Q: The target is human Hikeshi (HIKESHI): MFGCLVAGRLVQTAAQQVAEDKFVFDLPDYESINHVVVFMLGTIPFPEGMGGSVYFSYPDSNGMPVWQLLGFVTNGKPSAIFKISGLKSGEGSQHPFGAMNIVRTPSVAQIGISVELLDSMAQQTPVGNAAVSSVDSFTQFTQKMLDNFYNFASSFAVSQAQMTPSPSEMFIPANVVLKWYENFQRRLAQNPLFW

The starting minibinder is: SPIQEEFERLMERAEYYFEWAEKYYELGDKEYALLFFEFAARLFRKAAELAKKNNDPESYKEAIEYAEEAQKYAEEIQKELEK

The two are predicted to dock like this:
Amino acid sequence: MFGCLVAGRLVQTAAQQVAEDKFVFDLPDYESINHVVVFMLGTIPFPEGMGGSVYFSYPDSNGMPVWQLLGFVTNGKPSAIFKISGLKSGEGSQHPFGAMNIVRTPSVAQIGISVELLDSMAQQTPVGNAAVSSVDSFTQFTQKMLDNFYNFASSFAVSQAQMTPSPSEMFIPANVVLKWYENFQRRLAQNPLFW
Amino acid sequence: SPIQEEFERLMERAEYYFEWAEKYYELGDKEYALLFFEFAARLFRKAAELAKKNNDPESYKEAIEYAEEAQKYAEEIQKELEK
């Protein structure tokens, strides 16, 4: 149904279903989390005219849950990235997860997804800058991926003295990979949408 | 009046979504821009229904014109996403 991803952690695909139309993911050590990705799993869409409202919940100073609307996922927007680093001391908002049977450990935040009518979702307003532009997040993610790819590919580079070519094998000098990386990185810095 | 207050609330929220849809479009998030233009159109049409019930043709015309503009942007973005 839904997936939840935090950078550097395993993807979560087994949401706790707390009602017929409500799903929850636990986020341990939430104070170290800056961004969360929420996305639809599989090929089963929302029913026509419906979508998902995405909430972030954390315990307040009294240990009571504080829920904040982050934004939405729909059939037309099946994945979204939410910045949560600035929300951990904010005020709660109205939410559909009130007296539901939600189990919580004091240091664990939650992502809640409520399947609702689009008309109802339209009457809500997400908090602050919780919804992050996919361009900005895509640029940051792409930069991390490119750095990782370059470091990985460079670990396979061999000196000319170490090469043992065979008639059926071809090799690419490591500096070709570096040139590609530098060119791609420069183009992204000039225009994050060039691709 | 309660109807006028609700009309103004819907118009303000629809304008919120319209403005953010434009921002998301400029940032390249066409899917979220589409969603927010569709939300704006829905809310402007709800506001128009209230204006009609309140026998206020000037407010009705204003809300419908904004709804149609939001819908036009949504349709244009939908075509871009289908390419």

A: All structures and outcomes here are computed, so they are predictions of binding rather than measurements.

Q: What happens if the binder's first helix takes arginine 9 to lysine, tyrosine 16 to tryptophan and tyrosine 17 to histidine?

A: The modelled interaction gets weaker. Position 9 has no stable contact either way, and Trp16 adds target Pro126 to its contact with Thr125. His17 keeps a hydrogen bond to the target's Gln124 backbone but loses tyrosine's packing against Phe72 and Ala122, possibly part of the cost.

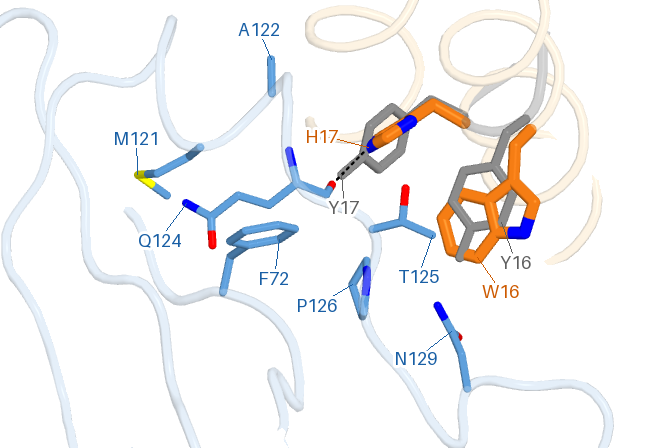
Tyrosine 17 to histidine and tyrosine 16 to tryptophan, old side chains gray and new orange, with target residues including Phe72, Gln124 and Pro126 in blue. In every panel, a dashed line is a polar contact in that particular model; the text goes by what most predictions agree on, which may be fewer bonds.

Q: How about tyrosine 17 to asparagine with glutamate 26 to methionine?

A: This variant comes out far behind the start in the prediction. Asn17 hydrogen-bonds to the backbone of target Ala122 instead of Gln124, and the ring's packing disappears. Position 26 makes no lasting contact, so the missing ring is the likelier cause.

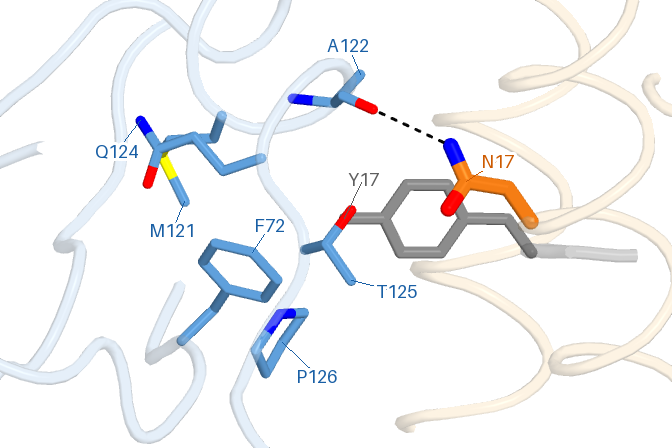
Tyrosine 17 to asparagine, beside target Phe72, Ala122 and Gln124.

Q: And arginine 9 to lysine with, in the second helix, phenylalanine 36 to tyrosine and leucine 43 to isoleucine?

A: Together they are expected to hurt. Tyr36 still rests against target Phe72, and Ile43 against Ala122, so the contacts don't explain why.

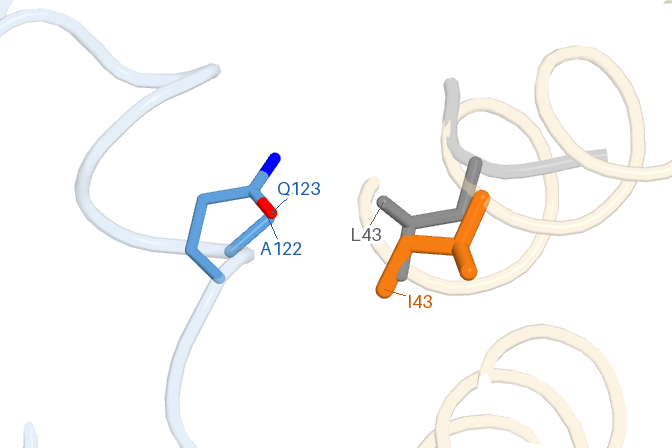
Leucine 43 to isoleucine, near target Ala122 and Gln123.

Q: What if arginine 9 to lysine comes with glutamate 31 to glutamine?

A: The modelled interaction gets stronger, and this becomes the working design. Lys9 still has no steady partner. Gln31, early in the second helix, keeps its contact with target Lys77 and adds Gly76. A neutral amide may suit that loop, though the swap isn't isolated here.

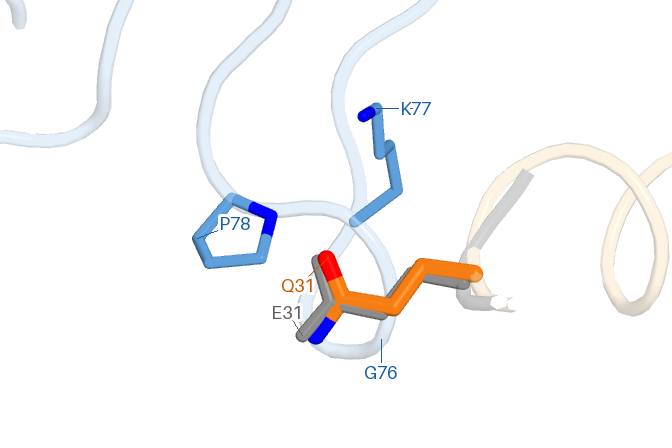
Glutamate 31 to glutamine, by target Gly76, Lys77 and Pro78.

Q: From there, what about tyrosine 17 to asparagine and glutamine 31 to glutamate?

A: That is a much poorer predicted binder. Glu31 forms a salt bridge with target Lys77 but leaves Gly76. Asn17 gives up packing against target Phe72, Ala122, Thr125 and Pro126, again suggesting that a small amide cannot replace a ring.

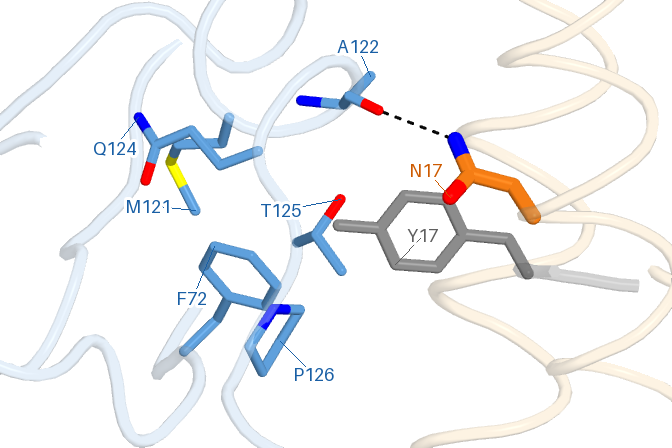
Tyrosine 17 to asparagine, with target Phe72, Ala122, Thr125 and Pro126.

Q: What do tyrosine 16 to tryptophan and leucine 27 to tryptophan do?

A: They are expected to help, and both join the working design. Trp16 touches target Thr125 and Pro126, as tyrosine does. At the end of the first helix, Leu27 only grazes target Val135, whereas Trp27 lies against Val132 and Ser133, with a backbone hydrogen bond to Ser134. The large ring's reach plausibly explains the gain, although binder Tyr24 loses its bond to the target's Ala131 backbone.

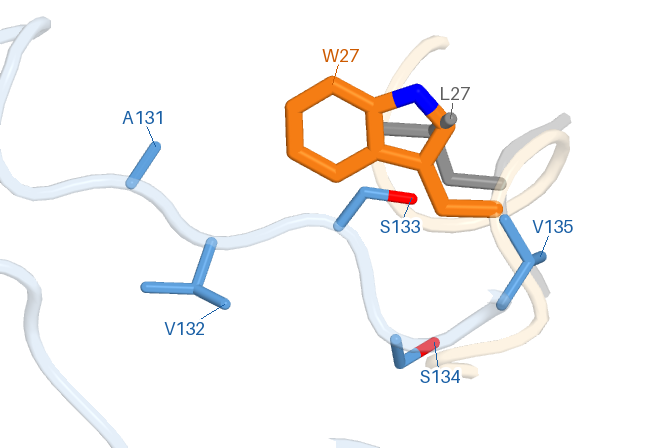
Leucine 27 to tryptophan, alongside target Val132, Ser133, Ser134 and Val135.

Q: How do tyrosine 17 to histidine, lysine 23 to arginine and glutamine 31 to glutamate fare?

A: The variant is less likely to bind, by the model. His17 bonds to the target backbone at Ala122 and Gln124 but lacks tyrosine's packing, and binder Arg13 loses hold of target Gln123 and Thr125. Position 23 has no stable contact, and Glu31 keeps glutamine's neighbours.

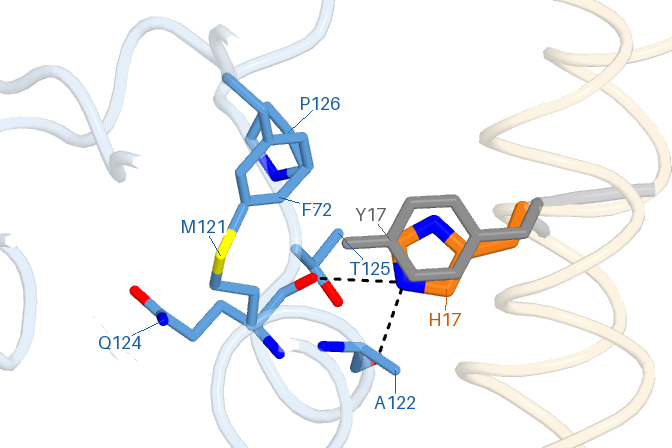
Tyrosine 17 to histidine, near target Ala122, Gln124 and Thr125.

Q: And just tyrosine 17 to histidine with lysine 23 to arginine?

A: The prediction is about level with the working design, which stays. His17 makes the same backbone bonds and touches target Thr125, while binder Trp20 reaches target Gly128 and Trp27 reaches Val135, perhaps offsetting the lost packing. Only position 31 differs from the previous variant, so glutamine is favored over glutamate in this setting.

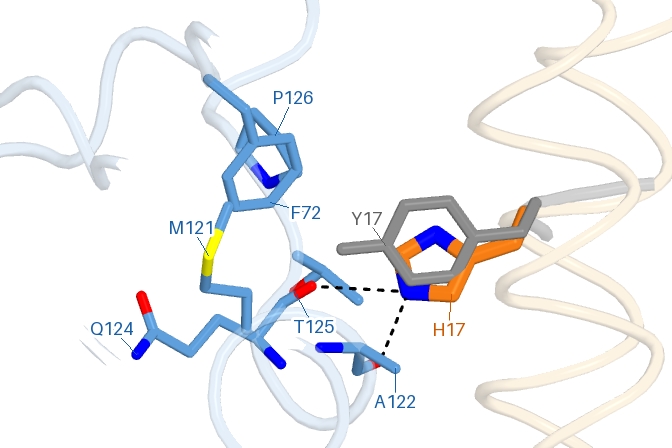
Tyrosine 17 to histidine, with target Phe72, Ala122, Gln124 and Thr125.

Q: What about tryptophan 16 to tyrosine with glutamine 31 to glutamate?

A: It comes out behind in the prediction. Both positions keep their packing, and Tyr16 even adds a hydrogen bond to the target's Pro126 backbone, so the contacts offer no explanation.

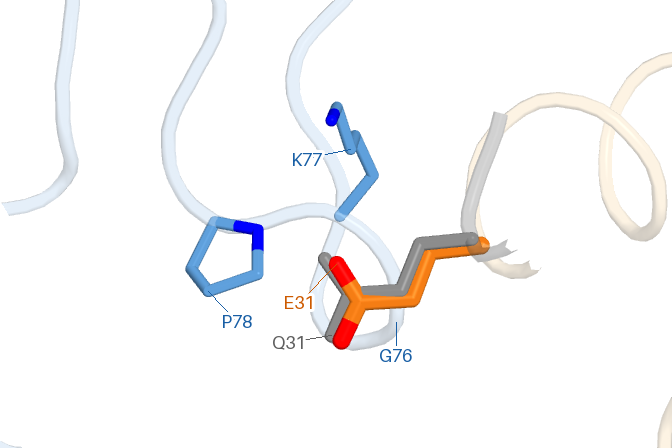
Glutamine 31 to glutamate, beside target Gly76 and Lys77.

Q: Suppose the swaps are tryptophan 27 to leucine, glutamine 31 to glutamate and leucine 43 to valine?

A: The modelled interaction weakens. Leu27 loses tryptophan's contacts with target Val132, Ser133 and Ser134, while Glu31 and Val43 keep their positions' partners. That fits a need for bulk at 27, though glutamate may share the cost.

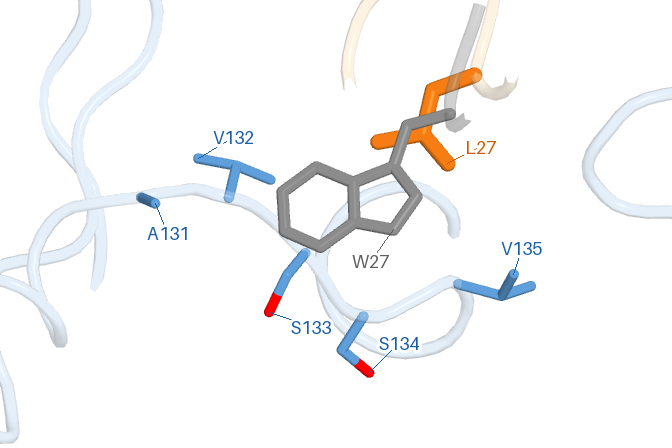
Tryptophan 27 to leucine, by target Val132, Ser133 and Ser134.

Q: What comes of glutamine 31 to tyrosine and leucine 35 to tryptophan?

A: By the model, this variant is far less likely to bind. In the working design, Gln31 meets target Gly76 and Lys77, and Leu35 meets Phe72 and Thr74. The variant cannot be placed reliably, so its contacts are unknown, and crowding by the larger rings is only a guess.

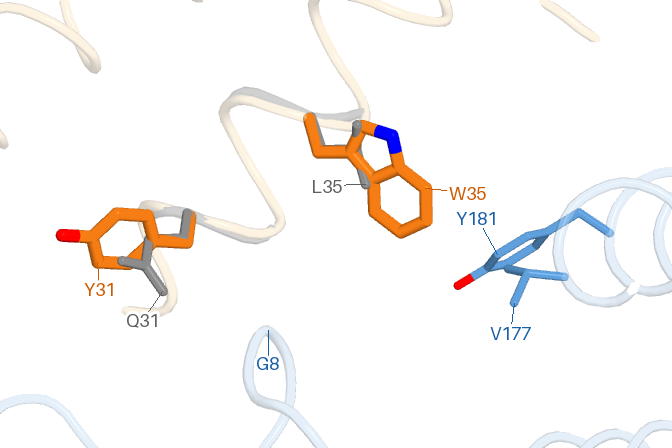
Leucine 35 to tryptophan and glutamine 31 to tyrosine, with the old binder overlaid on the new pose and target Gly8, Val177 and Tyr181 drawn.

Q: How about tyrosine 17 to histidine, glutamate 26 to aspartate and leucine 43 to valine?

A: This is a better predicted binder, and all three swaps enter the working design. His17 trades much of tyrosine's packing for an added bond to the target's Ala122 backbone. Val43 stays against Ala122, and position 26 still has no steady partner. Elsewhere, binder Trp20, Tyr32 and Phe36 gain target Gly128, Ala80 and Pro126, respectively. Smaller side chains may let the helices settle closer, but no single swap can take the credit.

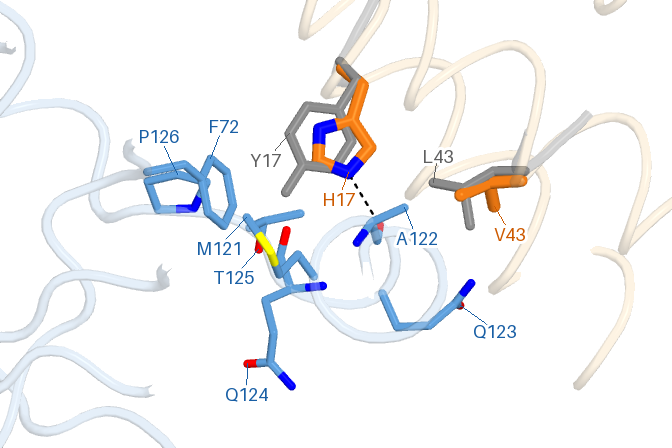
Tyrosine 17 to histidine and leucine 43 to valine, around target Ala122, Gln124 and Thr125.

Q: And tyrosine 32 to methionine with lysine 46 to arginine, both in the second helix?

A: They are expected to hurt badly. Arg46 adds a hydrogen bond to its target neighbour Gln123. Met32 keeps target Lys77 but loses the bond to Phe72's backbone and the packing against Phe72 and Ala80. Methionine has neither ring nor hydroxyl, which probably accounts for the drop.

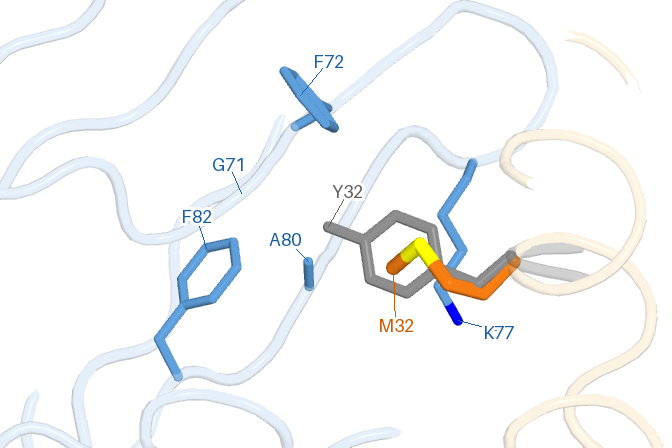
Tyrosine 32 to methionine, among target Phe72, Lys77 and Ala80.

Q: What about lysine 23 to arginine, glutamine 31 to glutamate and phenylalanine 36 to tyrosine?

A: Predicted binding is essentially unchanged, and the working design stays. Arg23 finds no stable partner, Glu31 keeps target Gly76 and Lys77, and Tyr36 holds target Phe72 but loses Pro126. Glutamate at 31 therefore doesn't always bring a net loss.

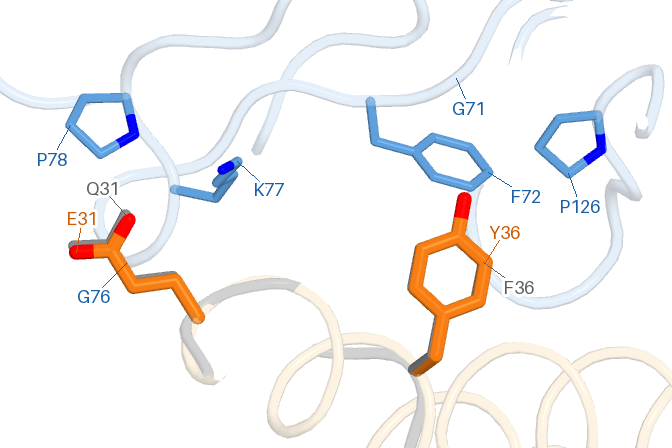
Glutamine 31 to glutamate and phenylalanine 36 to tyrosine, with target Phe72, Gly76, Lys77 and Pro126.

Q: Which design is best overall?

A: The one carrying Lys9, Trp16, His17, Asp26, Trp27, Gln31 and Val43, a far better predicted binder than the start: SPIQEEFEKLMERAEWHFEWAEKYYDWGDKQYALLFFEFAARVFRKAAELAKKNNDPESYKEAIEYAEEAQKYAEEIQKELEK

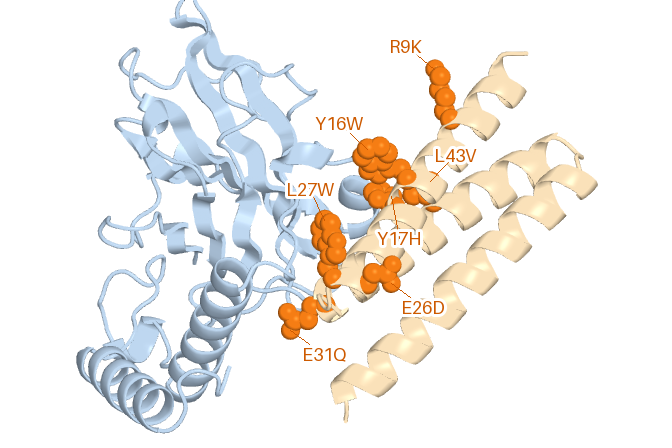
The final complex, with the target pale blue, the binder pale orange and side chains changed from the start as orange spheres.

Q: What does this target want from a binder?

A: The predictions favor nonpolar packing around target Phe72, supplied by binder Tyr32, Leu35, Phe36 and Phe39, with Tyr32 also hydrogen-bonding to its backbone. Binder Asp29 and Arg42 form salt bridges with target Lys77 and Asp119, though no variant tests them or Phe39.

Along target residues 122 to 135, the model favors a binder with tryptophan at 27, an aromatic at 16 and a hydrogen-bonding ring at 17. That ring can be tyrosine, or histidine, which comes out ahead only alongside Asp26 and the small nonpolar Val43. Glutamine is the safer choice at binder position 31. The predictions argue against asparagine at 17, methionine at 32 and paired bulky aromatics at 31 and 35, though each warning rests on combined swaps.